# Tuning a nanobody against a PqqD family chaperone

The target is a PqqD family chaperone from Gammaproteobacteria, associated with lasso peptide biosynthesis; the sequence used may be a single domain of it. Its binding site lies where a helical face, carrying several acidic side chains, meets a set of strands.

Target sequence: MLNINKTIKRTEGIVEVVIDGELVMMSIENGAYYGLDTVASRVWELIEKPQTIKAICEQLLEEFDVTKEQCLEDIFTFLNSMDEQKVIDIVN

The binder is a nanobody, numbered sequentially along its chain rather than by an antibody scheme.

Starting nanobody: QVQLQESGGGLVQPGGSLRLSCAASGTLANIPALGWYRQAPGKERELVASITSRGKTIYAESVEGRFTISRDNVKNTLYLQMNSLKPEDTAMYYCRDIWSGSWGQGTQVTVSS

Predicted complex (target, then binder):
């Protein structure tokens, strides 16, 4: 379902705070807290405005020392799971 | 921070099978994404397989068709079934909570010809 041309945007109503340099997301709808590591937090920051998966991956490749293959595998896992938890919306 | 502990590694002959287990200190069903990674000597840690809480999976090309990741929320355990093992599968295998970045301590798999 996901491919690099899909656009990712944040779902409304997700609140985040930074605790000790780590992002913690709160979903009132899910009644849950989620801690995000550095890379996951950066993905959340990048989608403050809607972004394509391609643009997200390109930016991560500039900022982190990872291969394109590993970046795509990890980002697809991460975004699929965020969609399941209803913290993002996938737009076409 | 969730604590993860792998088990089930060992020495096997080429063509053999192993099943790895990962126990979590918290409720596994509440973890949005889990993965198995591996690191061979002199190489970088790489994703082997991942699974979301609703069961979507991704496999590295090198293991597709041979390995199966699964999550058993009743037993609170993540599994990796490894079939048709090859010498190049020799590595330390780790489970990971993908959102938080927490790693287990690893379990060694050695495939000796």
């Amino acid at each position: 379902m996901l491919n690099i041309n899909k656009t990712i945007k944040r779902t409304e109503g997700i609140v985040e705070v930074v605790i000790d340099g780590e992002l913690v997301m709160m979903s009132i709808e899910n009644g849950a807290y989620y801690g995000l590591d550095t890379v996951a937090s950066r993905v959340w920051e990048l989608i403050e405005k809607p972004q394509t998966i391609k643009a997200i991956c390109e930016q991560l490749l500039e900022e982190f020392d990872v291969t394109k293959e590993q970046c795509l595998e990890d980002i697809f896992t991460f975004l699929n799971s965020m969609d399941e938890q209803k913290v993002i919306d996938i737009v076409n | 921070q969730v604590q993860l502990q792998e088990s089930g590694g060992g020495l096997v002959q080429p063509g053999g099978s192993l099943r790895l287990s990962c126990a979590a200190s918290g409720t596994l069903a509440n973890i949005p994404a889990l993965g198995w990674y591996r690191q061979a000597p002199g190489k970088e840690r790489e994703l082997v397989a991942s699974i979301t809480s609703r069961g979507k999976t991704i496999y590295a090309e090198s293991v597709e068709g041979r390995f199966t990741i699964s999550r058993d929320n009743v037993k609170n355990t993540l599994y990796l079934q490894m079939n048709s093992l090859k010498p190049e599968d020799t590595a330390m295998y780790y489970c990971r909570d993908i959102w938080s970045g927490s790693w287990g301590q690893g379990t060694q798999v050695t495939v000796s010809s």

All structures and changes in binding described here come from computation, not measurement.

In the starting model, the nanobody's CDR1 loop touches target Tyr34 and Gln85, CDR2 and some framework residues lie along the helical face, and CDR3 reaches between helix and strand. Each design is made from, and compared with, the best one so far, called the incumbent.

## 1. Pro32 to Gly

What happens when Pro32, in CDR1, becomes Gly? The result is a large predicted loss, and the starting design remains the incumbent.

Proline packs against target Tyr34 and Gln85, whereas glycine only grazes Ser81. New contacts from binder Asn30 to Tyr34 and binder Ile98 to Thr77 do not compensate. Glycine also loosens the backbone, which may matter more than the missing contacts.

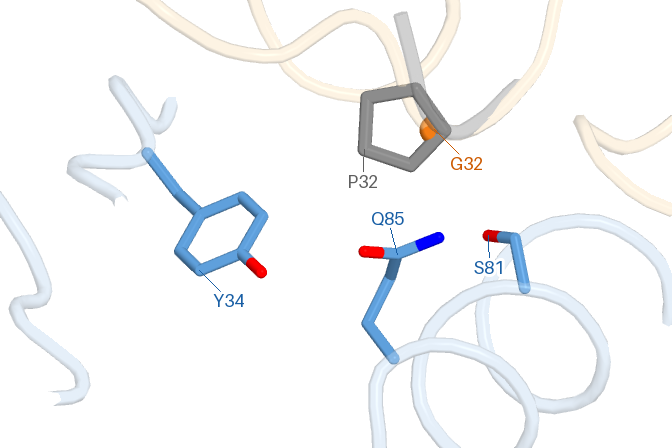
Pro32 to Gly near target Tyr34, Ser81 and Gln85, with the old side chain gray, the new one orange and target residues blue. Dashes in these pictures mark polar contacts in a single prediction; only those that persist from model to model count as bonds in the text.

## 2. Ala29 to Tyr

How does the nanobody respond to Ala29 to Tyr, also in CDR1? Predicted affinity increases, and this design becomes the incumbent.

Alanine has no lasting contact with the target, but tyrosine reaches target Gly31 and Ala32. Such small residues leave room for a flat ring, and the added packing apparently outweighs the loss of binder Ser53's hydrogen bond to Glu84.

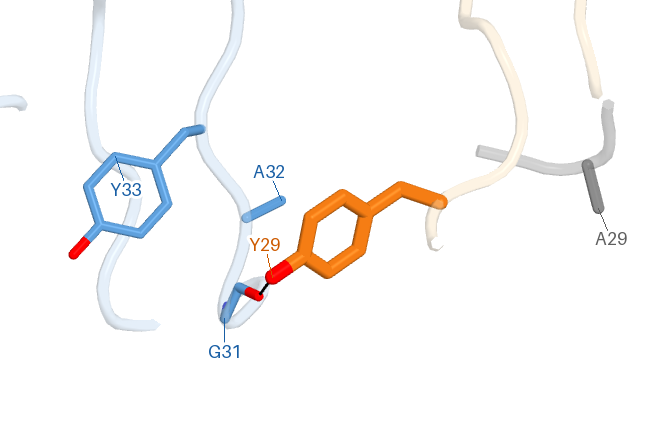
Ala29 to Tyr beside target Gly31, Ala32 and Tyr33, with the earlier binder overlaid on the variant's pose.

## 3. Gly101 to Asp

What does Gly101 to Asp do in CDR3? It is predicted to diminish binding sharply, so the incumbent stands.

Glycine brushes target Asp37, and with aspartate no reliable binding pose emerges. Placing one negative charge beside another is a plausible cause, as is adding a side chain where there was none.

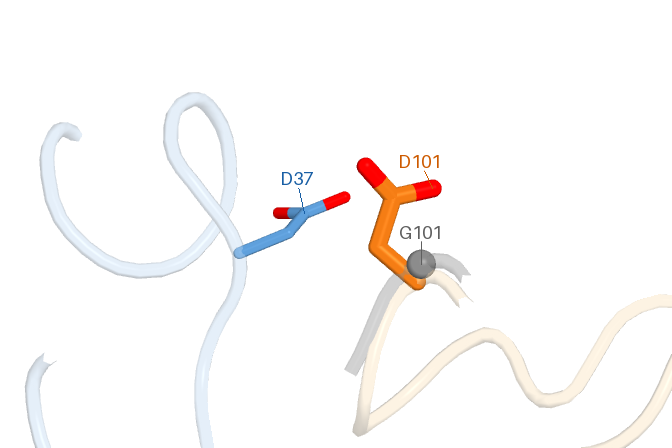
Gly101 to Asp near target Asp37, overlaid on the incumbent's pose.

## 4. Lys56 to Met

Does it matter if Lys56, in CDR2, becomes Met? Predicted affinity decreases steeply, and lysine stays.

Lysine rests against target Asn80, while the methionine design cannot be placed with confidence. Methionine is similarly long but uncharged, so the positive charge may be what suits this polar patch near target Glu84.

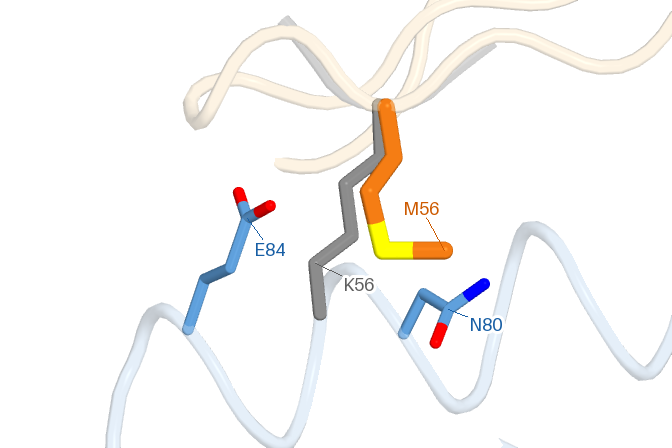
Lys56 to Met near target Asn80 and Glu84, overlaid on the incumbent's pose.

## 5. Thr52 to Lys

What follows from Thr52 to Lys in the same loop? A large predicted loss follows, leaving the incumbent unchanged.

Threonine nestles against target Asn80, Ser81 and Glu84 and hydrogen bonds to Glu84. With lysine the pose is uncertain. Although its charge could complement the glutamate, its long side chain probably cannot fit a spot that holds a small hydroxyl-bearing one.

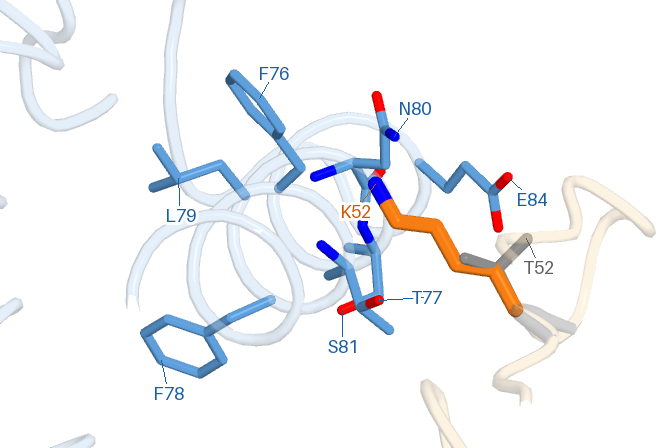
Thr52 to Lys among target residues including Thr77, Asn80, Ser81 and Glu84, overlaid on the incumbent's pose.

## 6. Tyr29 to His, Ala33 to Leu, Ser50 to Asp

How do Tyr29 to His and Ala33 to Leu in CDR1 combine with Ser50 to Asp in CDR2? Together they are predicted to diminish binding greatly, and none is kept.

In the incumbent, Tyr29 packs on target Gly31 and Ala32, Ala33 skims Thr77 and Ser81, and Ser50 hydrogen bonds to Thr77. The variant has no dependable pose. Leucine could crowd the helix and aspartate could be unwelcome on an acidic face, but no single substitution can be blamed.

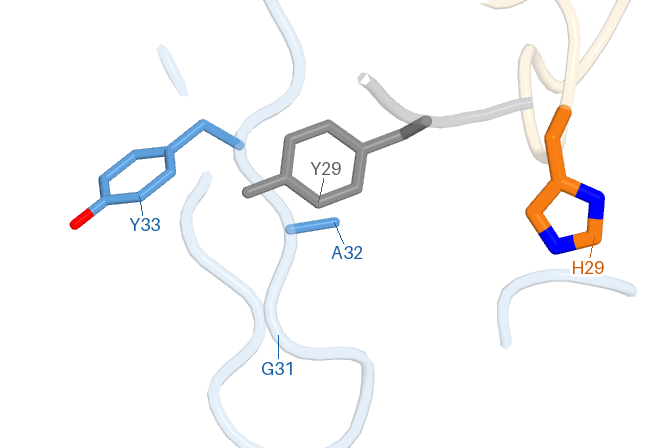
Tyr29 to His beside target Gly31, Ala32 and Tyr33, overlaid on the incumbent's pose.

## 7. Trp99 to Asn

What is the effect of Trp99 to Asn in CDR3? Predicted affinity decreases markedly, and the incumbent holds.

Tryptophan packs against target Tyr34, Leu36, Phe78, Ser81, Met82 and Gln85. It also hydrogen bonds to Ser81, and its backbone bonds to that of Asp37. Asparagine yields no convincing pose, presumably because a small polar group leaves this largely hydrophobic pocket unfilled.

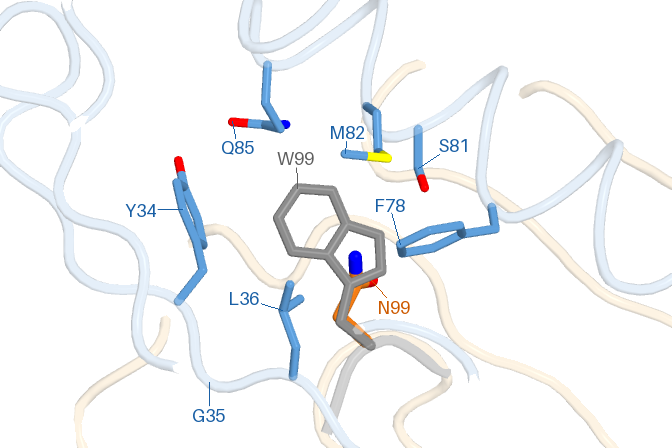
Trp99 to Asn among target residues including Tyr34, Leu36, Phe78 and Met82, overlaid on the incumbent's pose.

## 8. Trp99 to Gln

And what of Trp99 to Gln, a slightly longer amide? This too gives a large predicted loss, so tryptophan remains.

Again the complex cannot be modelled confidently. Glutamine can donate a hydrogen bond as tryptophan does, but it lacks the broad ring that lies against target Leu36 and Phe78. Hydrogen bonding alone seems insufficient here.

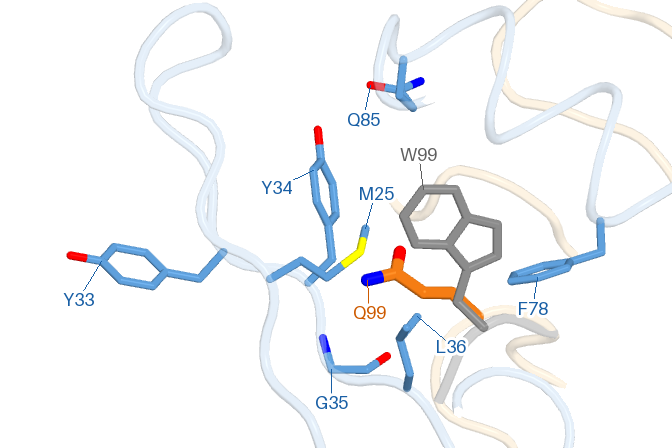
Trp99 to Gln among target residues including Met25, Tyr34, Leu36 and Phe78, overlaid on the incumbent's pose.

## 9. Arg96 to Glu, Trp99 to Leu, Ser100 to Gly

How does CDR3 fare with Arg96 to Glu, Trp99 to Leu and Ser100 to Gly? Predicted affinity decreases heavily, and the incumbent is retained.

No trustworthy pose is found. Arg96 forms a salt bridge with target Asp37, which glutamate would instead repel. Leucine offers the pocket less surface than tryptophan, and glycine adds flexibility where serine lightly touches target Gly35, Leu36 and Asp37. Any of these could contribute.

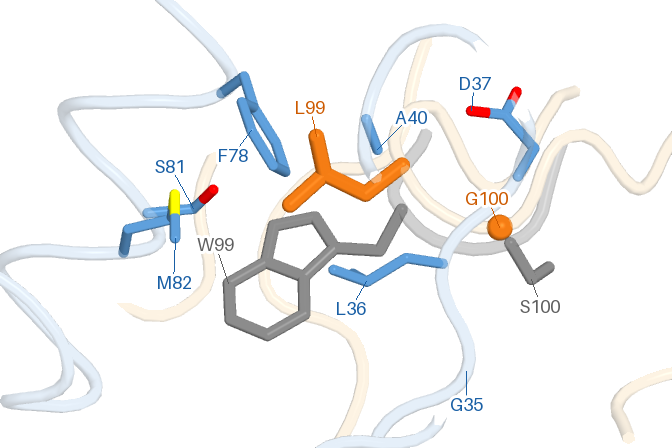
Trp99 to Leu and Ser100 to Gly near target Gly35, Leu36, Asp37 and Phe78, overlaid on the incumbent's pose.

## 10. Ile58 to Tyr, Trp99 to Phe, Ser100 to Tyr

What comes of Ile58 to Tyr in CDR2, with Trp99 to Phe and Ser100 to Tyr in CDR3? The set brings a large predicted loss and is dropped.

Ile58 packs on target Phe76 and Thr77 in the incumbent, but the variant's placement is unreliable. Phenylalanine keeps a ring at position 99 yet cannot hydrogen bond to Ser81. Since both tyrosines also add bulk, this design does not show whether phenylalanine alone would serve.

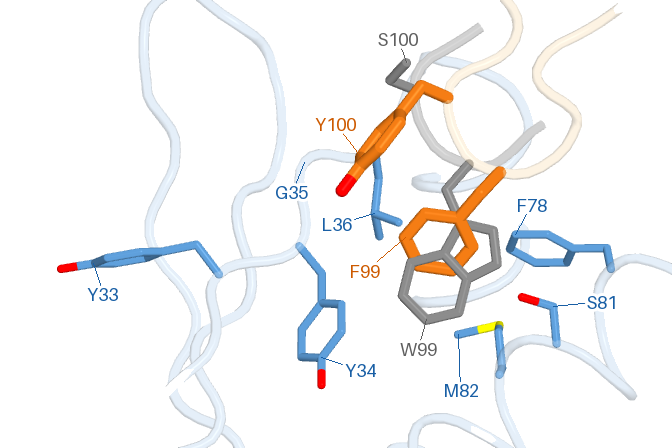
Trp99 to Phe and Ser100 to Tyr near target Tyr34, Gly35, Leu36 and Phe78.

## 11. Ser100 to Phe

What does Ser100 to Phe do on its own? It is predicted to diminish binding, though less drastically, and serine stays.

Where serine makes only glancing contact, phenylalanine packs on target Glu22 and Gly35. Binder Arg96 gains a salt bridge with Asp74, while Tyr29 loses its packing on Ala32. These contacts do not clearly explain the outcome, though a rigid ring may sit poorly beside the glutamate.

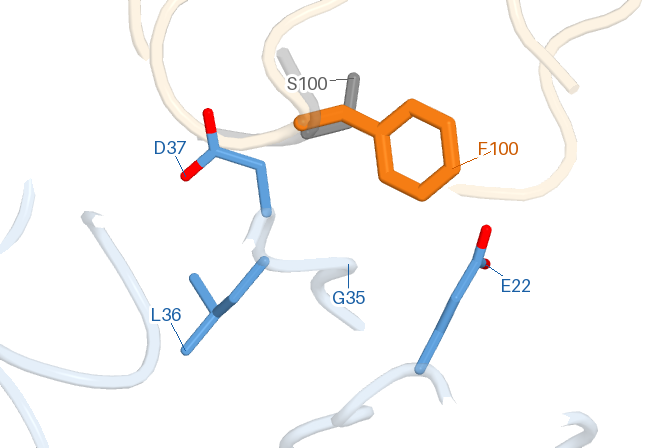
Ser100 to Phe near target Glu22, Gly35, Leu36 and Asp37.

## 12. Thr52 to Ile, Ile58 to Tyr, Ser100 to Ala

How do Thr52 to Ile and Ile58 to Tyr in CDR2 work with Ser100 to Ala in CDR3? Predicted affinity decreases substantially, so nothing is carried forward.

Ile52 packs only on target Ser81 and has no hydroxyl for Glu84. Tyr58 gives up Phe76 and Thr77 for a faint touch on Glu73, and binder Lys56 leaves Asn80. Along the strands, Ala100 and Asn30 gain backbone hydrogen bonds to target Gly35 and Tyr33, and Tyr29 trades Ala32 for Val24 and Gly35. The weakened CDR2 contacts probably outweigh these additions.

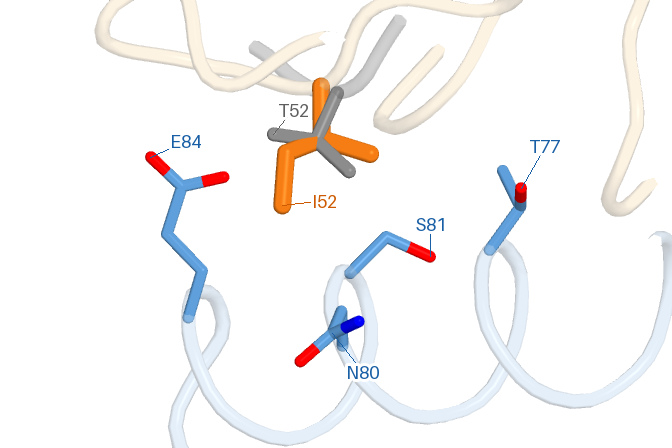
Thr52 to Ile beside target Thr77, Asn80, Ser81 and Glu84.

## 13. Asn30 to Phe

What happens with Asn30 to Phe in CDR1? This substitution is predicted to boost binding, and the design takes over as incumbent.

Asparagine has no persistent contact, whereas phenylalanine packs on target Tyr34 and Gln85 and forms a backbone-to-backbone hydrogen bond with Tyr33. Neighbouring Tyr29 leaves target Ala32 and gains Val24, Tyr34 and Gly35, although Thr52 loses its packing on Asn80. The two binder rings appear to seat the loop along the strand.

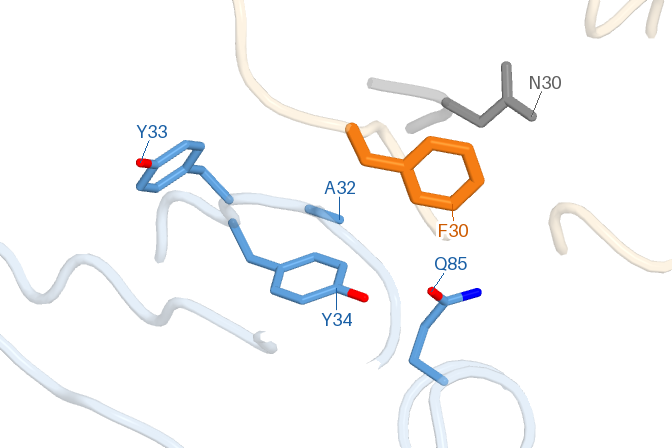
Asn30 to Phe beside target Ala32, Tyr33, Tyr34 and Gln85, with the earlier binder overlaid on the variant's pose.

## 14. Pro32 to Ala, Ile98 to Phe, Ser100 to Leu

What results from Pro32 to Ala in CDR1, plus Ile98 to Phe and Ser100 to Leu in CDR3? The combination gives a predicted gain, and all three enter the new incumbent.

Phe98 keeps isoleucine's contact with target Thr77 and adds Asp74. Leu100 packs on Gly35, where serine had by now formed a backbone hydrogen bond. Ala32 gives up proline's packing on Tyr34 and only grazes Ser81 and Gln85, but it is less flexible than the glycine tried earlier.

Elsewhere, Thr52 regains target Asn80, Ile58 and Trp99 lose packing on Thr77 and Ser81 respectively, and Arg96 loses its salt bridge with Asp37. Added CDR3 packing may drive the gain, but the credit cannot be divided.

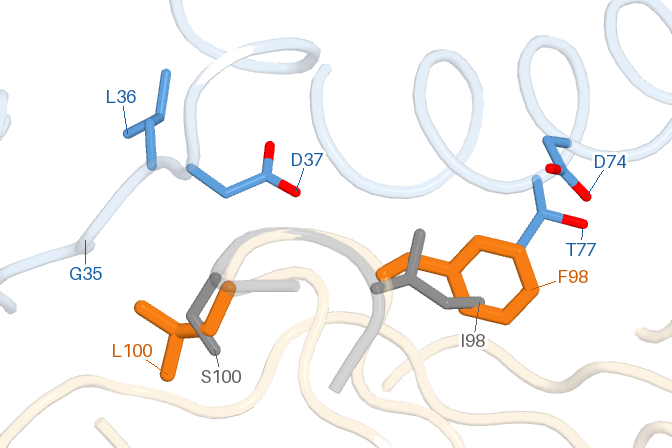
Ser100 to Leu and Ile98 to Phe near target Gly35, Leu36, Asp37, Asp74 and Thr77.

## 15. Arg54 to Gly

How much changes with Arg54 to Gly in CDR2? Predicted affinity is essentially unchanged, and the incumbent stays.

Arginine packs on target Glu84 and hydrogen bonds to it through the backbone. Glycine loses the packing but keeps the bond, suggesting that the side chain contributes little.

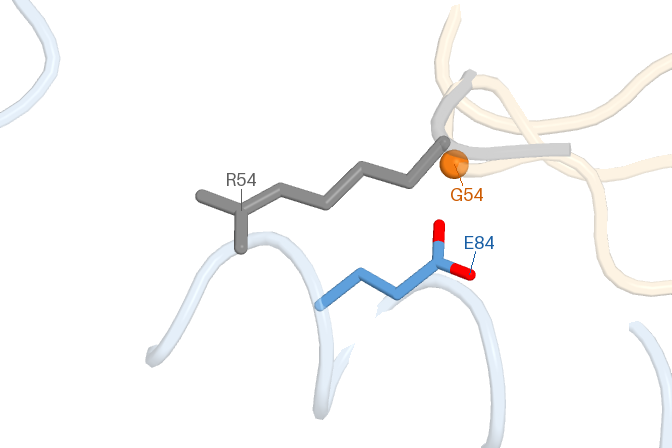
Arg54 to Gly beside target Glu84.

## 16. Arg54 to Asn

And if Arg54 becomes Asn? The predicted effect is again neutral, so arginine is kept.

Asparagine preserves both the backbone bond and the packing on target Glu84. Evidently a positive charge is dispensable here, despite the acidic neighbour.

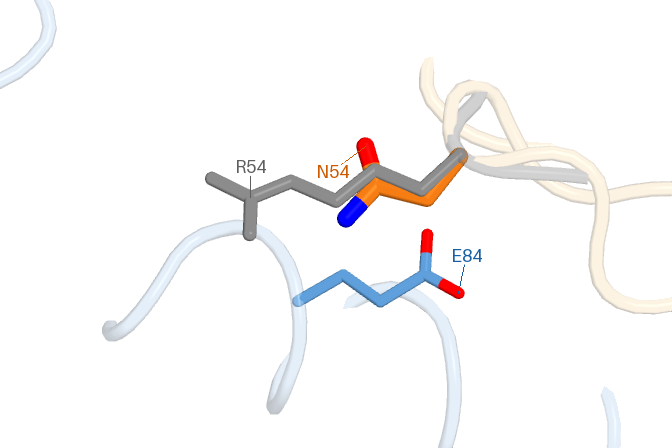
Arg54 to Asn beside target Glu84.

## 17. Phe30 to Gly

What does Phe30 to Gly do to CDR1? It causes a large predicted loss, and the incumbent keeps its place.

Glycine merely brushes target Gln85, losing the packing on Tyr34 and the backbone bond to Tyr33. Binder Tyr29 also lets go of Val24, Tyr33 and Tyr34. New contacts from binder Ile31 to Tyr34 and Gln85, and from binder Ala33 to Ser81, fall short. Phenylalanine thus seems to position its neighbour as well as make its own contacts.

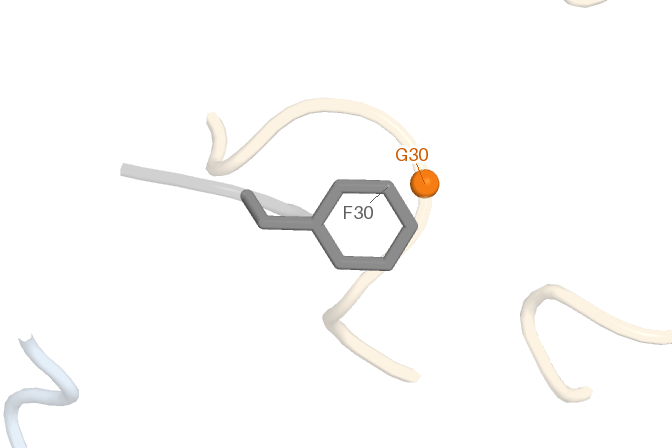
Phe30 to Gly, with the earlier binder overlaid on the variant's pose and no target residue close enough to draw.

## What the target wants

The best overall is design 14, carrying Ala29 to Tyr, Asn30 to Phe, Pro32 to Ala, Ile98 to Phe and Ser100 to Leu. Its modelled interface is confident, and it shows a large predicted gain over the start.

Final nanobody: QVQLQESGGGLVQPGGSLRLSCAASGTLYFIAALGWYRQAPGKERELVASITSRGKTIYAESVEGRFTISRDNVKNTLYLQMNSLKPEDTAMYYCRDFWLGSWGQGTQVTVSS

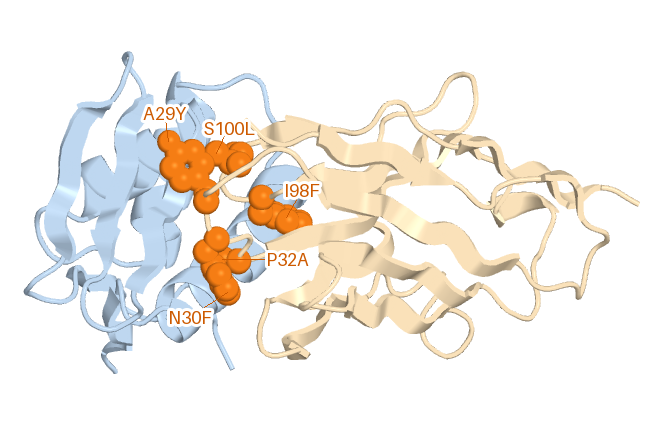
The final complex, with the target pale blue, the binder pale orange and side chains that differ from the start as orange spheres.

The predictions favor tryptophan at binder position 99, filling the pocket lined by target Tyr34, Leu36, Phe78 and Met82, and aromatic rings at 29 and 30 against the strand around Tyr34. Phe98 and Leu100 add packing, though they are supported only as a set with Ala32.

Along the helix, the predictions favor small hydroxyl-bearing Thr52 beside target Glu84 and lysine at 56. The model also retains hydrogen bonds from binder Tyr37, Ser50 and Ser53 to target Asp74, Thr77 and Gln85, Ile58 against Phe76, and Arg96 now paired with Asp74. Position 54 appears to work through its backbone and tolerates different side chains.

They disfavor glycine at 30 or 32, a long side chain at 52, a small polar one at 99, phenylalanine at 100, and added negative charge near target Asp37.